A binder for this archaeal metal-dependent transcriptional regulator faces a mixed chemical problem. The site is a largely helical surface where phenylalanines, leucines and isoleucines lie beside acidic and basic side chains, and covering the greasy groups risks stripping water from the charged ones.

Target sequence: MTREKIEEYIEVIYELEKNNKIANTVKIASKLEIKPGSVTEFLQKLEKTGLIQYQPYYGVKLTPMGEKLAESLEKKHKTLAKFFYEILGVNKKIAEKDACEIEHHVSRETIEKLIDFIENMKGRKK

Starting minibinder, 82 residues: MSEEELKELRRHALSALRRLAVIFHKILQRRLENGLISEAAAKERMRQFRRNMRKARRAARSIGGGGEEEEEEEEEEEEEEE

Predicted complex (target, then binder):
């Protein structure tokens, strides 16, 4: 299991929970564009990390530790997507895709510097 | 914001933008090596990204009046490497 793949699953589960949807294998597989069987296999491994609780009848839920990770990733994602869309002028769909791909590799330090840059640009819009 | 705070913000912004470019390049290379993207698609994505990053670097250099921008722009020119 790679860190990137763990984080992708955590983000999908978090998104589903925020939208008041049950995070089950079918919905997760749809979001990740992979087979449900692959999702089931990964979730069984992921549960052992303590980031999720997997209940075949009720689906998947984030633990408090999983929620903390998801919130951190959401901040990185929003920062990167905002930068690509609002500052670089990248198409919104492409900005979201690029943010999803890059967020797993960006340090907190770089994100904080990027936040400061974005806030300066928006405040100086005059 | 003081002039020194603006210079530090400018330096930090340029540093962050440079790090993002390195990361983006590595991700595209990994995808190309793993067969997840064609060489033509990777080149197109990189070209679009570099164009947009030039815009962002220009904006960052203008923070605080931007007296140093000319020198860095010349030295950061890499769009045409073979």
């Amino acid at each position: 299991m790679t860190r990137e793949k763990i984080e992708e699953y955590i983000e999908v589960i978090y998104e589903l929970e925020k939208n008041n949807k049950i995070a089950n294998t079918v919905k997760i597989a749809s979001k990740l564009e992979i087979k449900p069987g692959s999702v089931t296999e990964f979730l069984q491994k992921l549960e052992k990390t303590g980031l999720i609780q997997y209940q075949p009848y009720y689906g998947v839920k984030l633990t408090p530790m999983g929620e903390k990770l998801a919130e951190s990733l959401e901040k990185k994602h929003k920062t990167l997507a905002k930068f690509f869309y609002e500052i670089l002028g990248v198409n919104k769909k492409i900005a979201e895709k690029d943010a999803c791909e890059i967020e797993h590799h960006v340090s907190r330090e770089t994100i904080e510097k990027l936040i400061d840059f974005i806030e300066n640009m928006k405040g100086r819009k005059k | 914001m003081s002039e020194e705070e603006l210079k530090e913000l400018r330096r930090h912004a340029l540093s962050a933008l440079r790090r993002l470019a390195v990361i983006f390049h590595k991700i595209l290379q990994r995808r190309l090596e793993n067969g997840l993207i064609s060489e033509a698609a990777a080149k197109e994505r990189m070209r679009q990204f570099r164009r947009n990053m030039r815009k962002a670097r220009r904006a960052a250099r203008s923070i605080g009046g931007g007296g140093e921008e000319e020198e860095e722009e010349e030295e950061e020119e890499e769009e045409e490497e073979e």

The structures and outcomes below are predictions from a structural model, plausible but untested by experiment. The binder meets the target through its first two helices, and each mutant is compared with the parent sequence, the best design up to that point.

Ile27Leu+Asn52Met alters both helices. Ile27, in the first, rests against the target's Ile102 and His105, while Asn52, in the second, touches the target's Leu88. Against the parent sequence, predicted binding is weaker. The model cannot place this mutant reliably, so the cause is unclear.

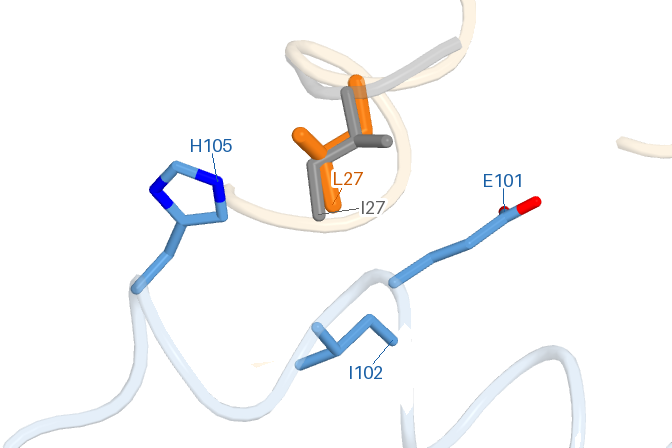
Ile27Leu near the target's Glu101, Ile102 and His105, with the old side chain in gray, the new one in orange and target residues in blue. Here and below, any dashes link polar atoms that lie close in one sampled model; a bond that most other predictions lack is treated as absent in the text.

Arg30Lys+Arg31Lys+Leu32Val changes three neighbors in the first helix. Arg30 forms a salt bridge with the target's Glu4 and a hydrogen bond to its His105, Arg31 pairs with its Glu101, and Leu32 has no lasting contact. This mutant's modeled binding far outperforms the parent's, and all three substitutions are kept. Lys31 retains the salt bridge despite sitting near the target's Lys97, while Lys30 and Val32 have no steady partners. The contacts do not explain the gain.

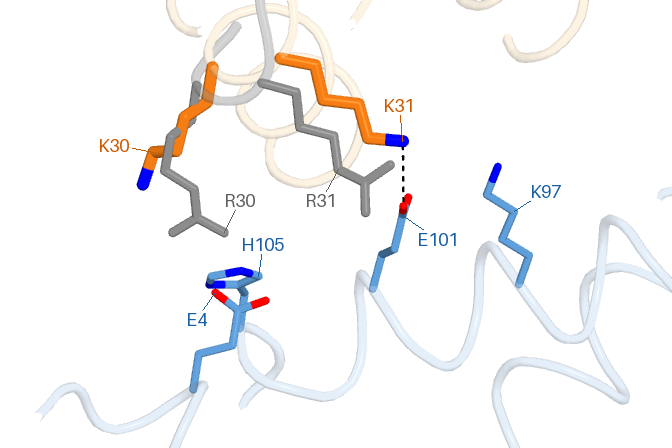
Arg31Lys and Arg30Lys with the target's Glu4, Lys97, Glu101 and His105.

In Ala16Ser+Phe24Tyr+Arg45Lys, the first helix's Ala16 and Phe24 start out against the target's Lys113 and Ile102, respectively, and the second helix's Arg45 pairs with its Asp98. Introducing these substitutions sharply decreases predicted affinity, and no dependable binding arrangement emerges. Burying new hydroxyl groups may be costly, though the altered salt bridge could also matter.

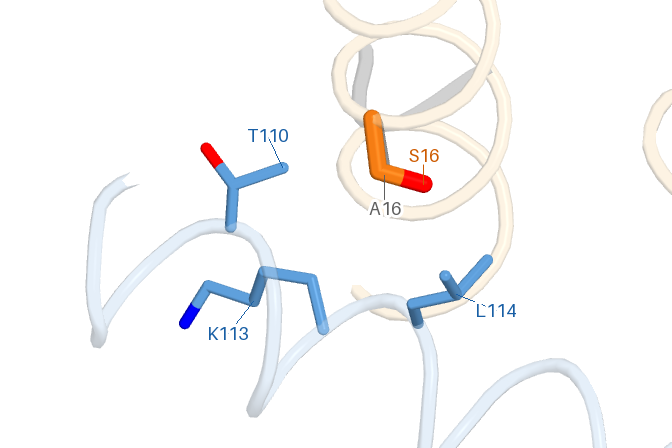
Ala16Ser with the target's Thr110, Lys113 and Leu114.

Ala60Val enlarges a second-helix residue that sits against the target's Phe117. When it is modeled, the complex is greatly destabilized. The binder's placement becomes uncertain, perhaps because branched valine needs more room than this spot allows.

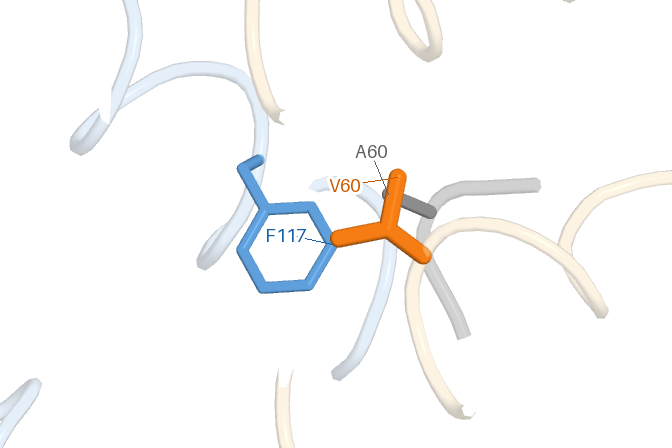
Ala60Val with the target's Phe117.

Leu17Lys replaces a first-helix leucine that touches the target's Phe83 and Phe117. Following this substitution, the complex shows severely impaired binding in the model and has no well-defined geometry. The likely reason is that a charge would have to shed water in a hydrophobic patch.

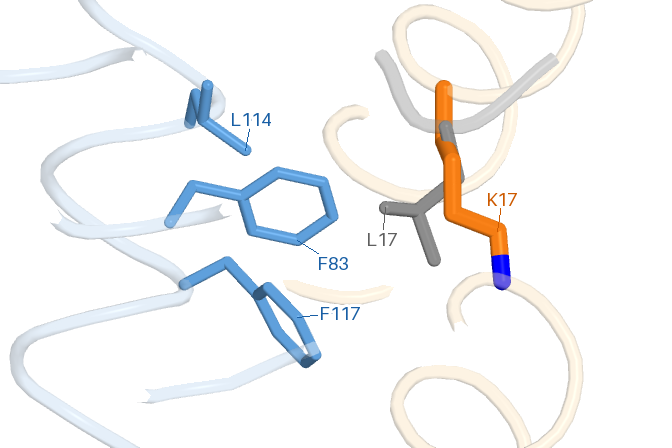
Leu17Lys, laid onto the parent's pose, with the target's Phe83, Leu114 and Phe117.

Asn52His changes the second-helix residue beside the target's Leu88. The bottom line is poorer predicted binding. Histidine still touches that leucine and even adds a hydrogen bond to its backbone, so the contacts leave the loss unexplained.

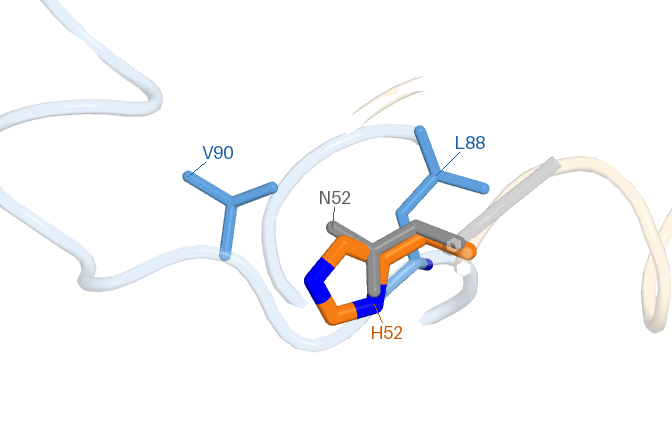
Asn52His with the target's Leu88 and Val90.

Leu17Thr+Arg45Ser replaces the leucine on the target's Phe83 and Phe117 and the arginine paired with its Asp98. Compared with the parent sequence, computed binding is far weaker, with no trustworthy pose. Serine cannot form a salt bridge, and threonine is polar and less suited to a helix than leucine, so either could contribute.

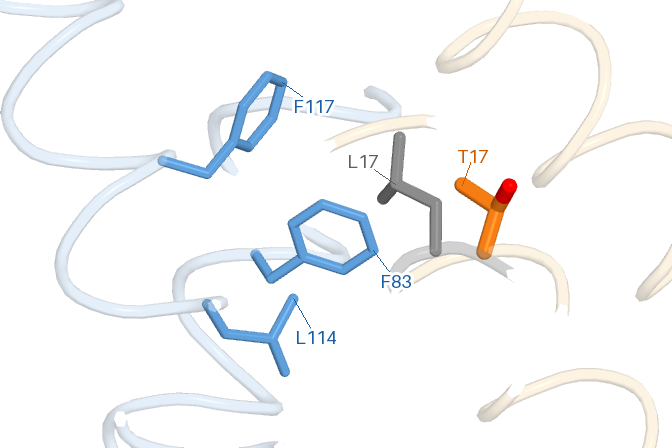
Leu17Thr with the target's Phe83, Leu114 and Phe117.

Lys31Asn+Ser62Gln involves two polar contacts: Lys31 pairs with the target's Glu101, and Ser62, at the end of the second helix, hydrogen-bonds to its Arg124. The mutant is predicted to underperform the parent by a wide margin. Its position on the target is unresolved. Losing the charge pair is a plausible cause, but its effect cannot be separated from that of the longer glutamine.

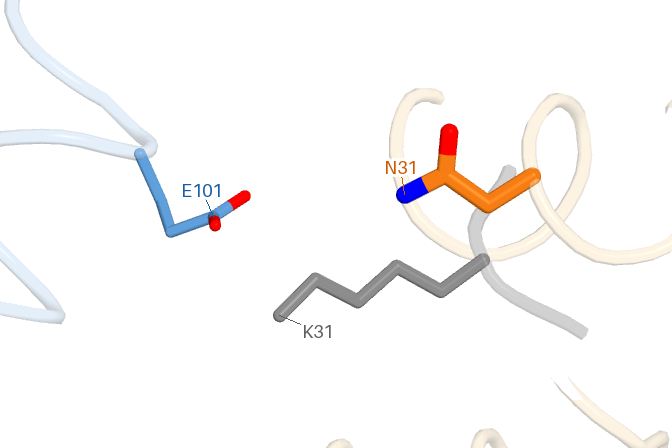
Lys31Asn with the target's Glu101.

Phe24Met swaps out the first-helix ring that leans on the target's Ile102. Introducing it increases predicted affinity, and it joins the parent sequence. Met24 touches the target's Asp98 as well as Ile102. Elsewhere, the binder's Leu20, Arg45 and Phe49 gain contacts with the target's Leu80, Glu101 and Phe84, respectively, while the binder's Met53 leaves the target's Leu88. A flexible hydrophobic chain may let both helices settle better than a rigid ring does.

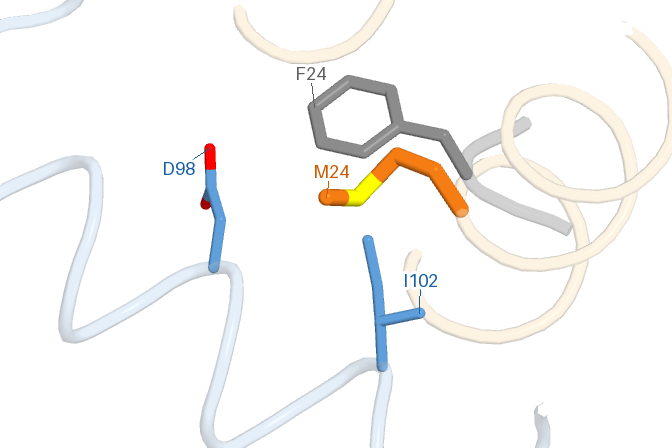
Phe24Met with the target's Asp98 and Ile102.

Ala59Met+Glu75Ala combines a second-helix alanine touching the target's Met121 with a third-helix glutamate that has no steady target partner. When the pair is modeled, the complex is stabilized, and both substitutions carry forward. Met59 spans the target's Ile87 and Met121. The binder's Lys55 now touches the target's Leu88 and hydrogen-bonds to its backbone, the binder's Met53 shifts from the target's Phe83 to Phe84, and the binder's Leu20 loses the target's Leu114. Methionine's longer hydrophobic reach is an appealing explanation, but neither substitution is tested alone.

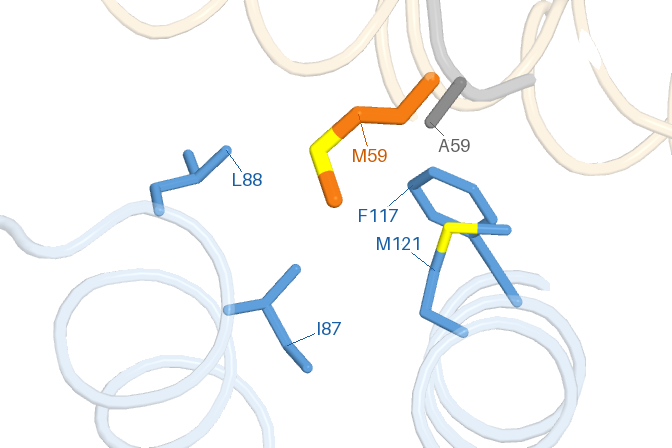
Ala59Met with the target's Ile87, Leu88, Phe117 and Met121.

Ala60Val is now applied to this updated parent, where the alanine still meets the target's Phe117. After the change, the complex shows impaired predicted binding. Valine keeps that contact, but the binder's Leu17, Met53 and Ser62 lose the target's Phe117, Phe84 and Arg124, respectively. Extra bulk nudging the binder out of position would fit both valine results.

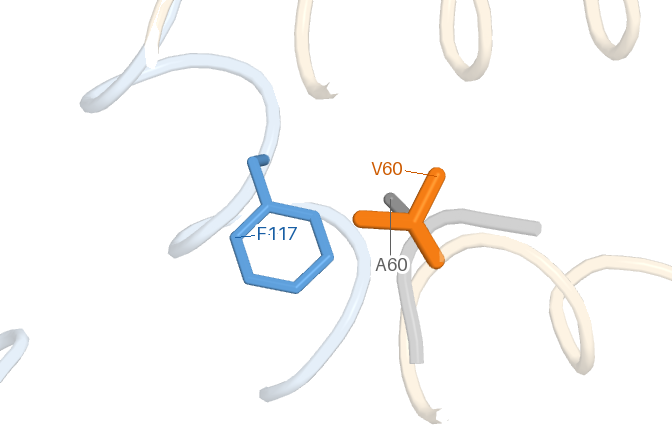
Ala60Val beside the target's Phe117.

Leu17Ala trims the side chain lying against the target's Phe83 and Phe117. On balance, predicted binding is about the same, and the parent keeps its leucine. Ala17 makes no persistent contact, but the binder's Ala16 and Leu20 both pick up the target's Leu114, which may compensate. This suggests that lysine's problem here is its charge or length more than the missing leucine.

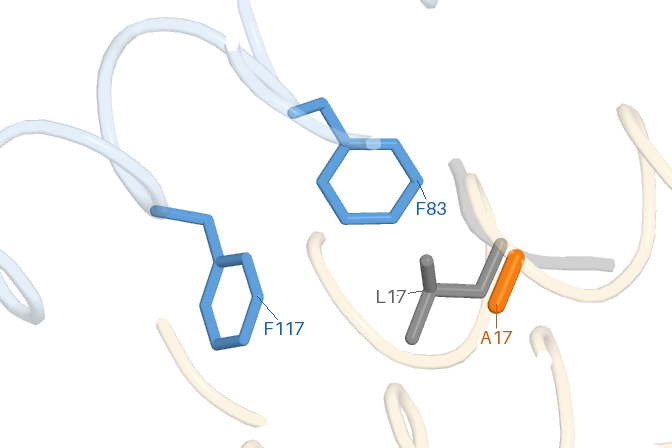
Leu17Ala with the target's Phe83 and Phe117.

Ala13Thr+Leu20Met alters the first helix where Ala13 meets the target's Phe117 and Leu20 meets its Leu80 and Phe83. Relative to the parent sequence, expected binding is far weaker. Thr13 stays on the same ring, while Met20 trades the target's Leu80 for Leu114. Among other shifts, the binder's Leu17 and Asn52 lose the target's Phe117 and Val90. Either new shape could be disturbing the surrounding fit.

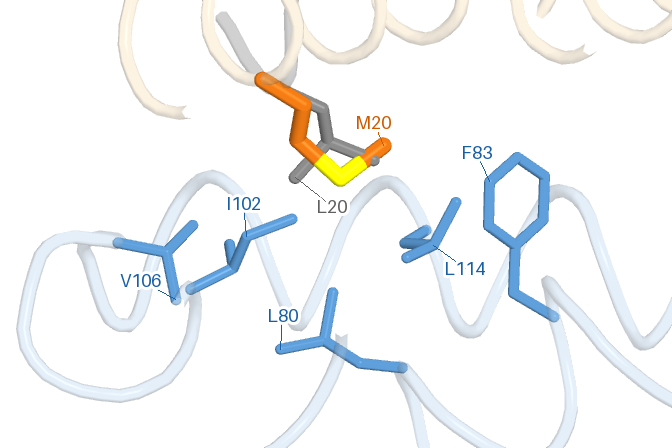
Leu20Met with the target's Leu80, Phe83, Ile102, Val106 and Leu114.

Leu9Tyr+Ile27His+Ile63Leu spans the interface. In the first helix, Leu9 touches the target's Asp116 and Asn120, and Ile27 its Glu101, Ile102 and His105. Ile63, in the loop after the second helix, touches the target's Phe117 and Met121. The mutant's modeled binding falls far short of the parent's. Tyr9 hydrogen-bonds to the target's Asn120 but leaves Asp116, His27 loses the target's His105, and Leu63 exchanges the target's Phe117 for Arg124. The binder's Leu17 also leaves that phenylalanine, so poorer coverage of the ring may contribute.

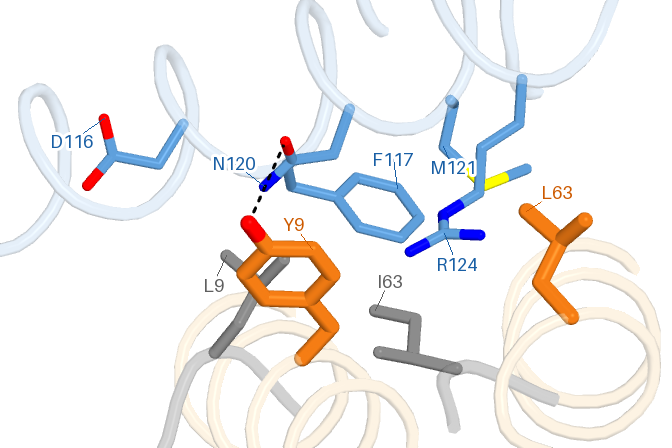
Leu9Tyr and Ile63Leu with the target's Asp116, Phe117, Asn120, Met121 and Arg124.

Ala13Ile+Leu17Met changes two residues on the target's Phe117, with the leucine also touching its Phe83. Introducing the pair greatly decreases computed affinity. Both new side chains keep those partners, but the binder's Leu9 lets go of the target's Asp116 and Asn120, and the binder's Leu20 moves from the target's Leu80 to Leu114. Added bulk may be lifting the start of the first helix.

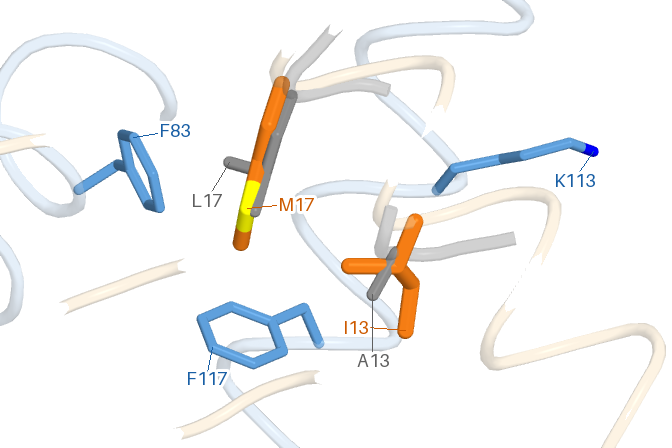
Leu17Met and Ala13Ile with the target's Phe83, Lys113 and Phe117.

Ala13Lys+Ile63Val also changes two neighbors of the target's Phe117, with the isoleucine reaching its Met121 as well. When this mutant is modeled, the complex is strongly destabilized, and its arrangement is uncertain. A long, charged chain may fit badly beside the ring, and the shorter valine may cover less of it.

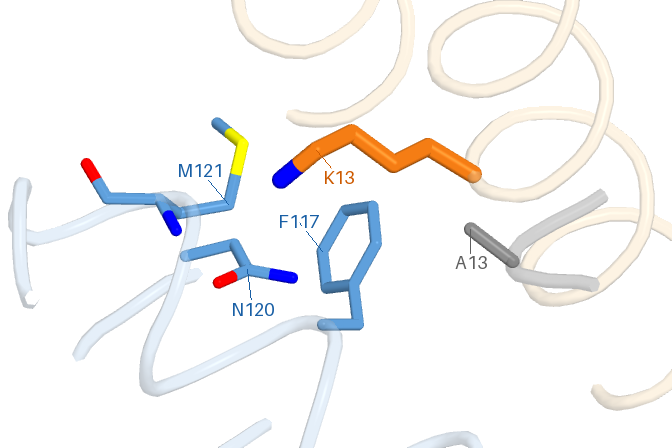
Ala13Lys with the target's Phe117, Asn120 and Met121.

The best design overall carries Phe24Met+Arg30Lys+Arg31Lys+Leu32Val+Ala59Met+Glu75Ala. It has a confidently modeled interface and is predicted to bind far better than the starting design.

Final sequence: MSEEELKELRRHALSALRRLAVIMHKILQKKVENGLISEAAAKERMRQFRRNMRKARRMARSIGGGGEEEEEEEAEEEEEEE

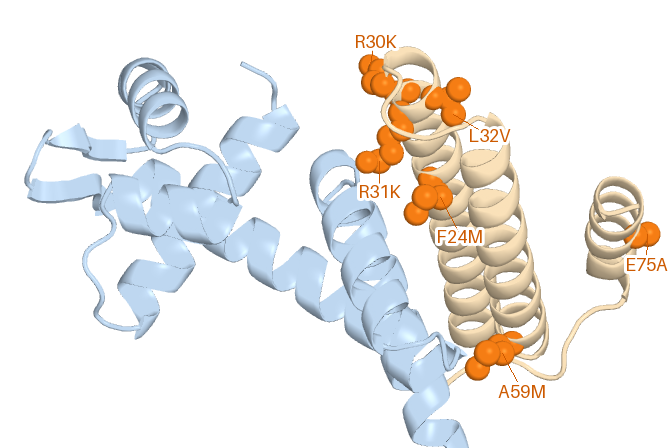
The final complex, with the target in pale blue, the binder in pale orange and side chains that differ from the start as orange spheres.

The predictions favor a hydrophobic face shared between two helices. On the first, the binder's Leu20 covers the target's Leu80 and Phe83, while Ile23, Met24 and Ile27 gather around the target's Ile102, with methionine preferred over phenylalanine at 24. On the second, the binder's Phe49, Met53, Ala56 and Met59 cover the target's Phe83, Phe84, Ile87, Leu88 and Met121. The favored design also keeps positive charges at binder positions 31 and 45 for the target's Glu101 and Asp98, and a serine at 62 for its Arg124. A salt bridge from binder position 30 appears dispensable.

Around the target's Phe117, the predictions favor small or closely fitting nonpolar side chains: alanine at binder position 60, leucine or alanine at 17, and probably alanine at 13 and isoleucine at 63, though those two are only changed in combination. They argue against adding bulk or charge beside that ring, against histidine in place of the binder's Asn52, and against assuming that an extra hydrogen bond makes a better interface.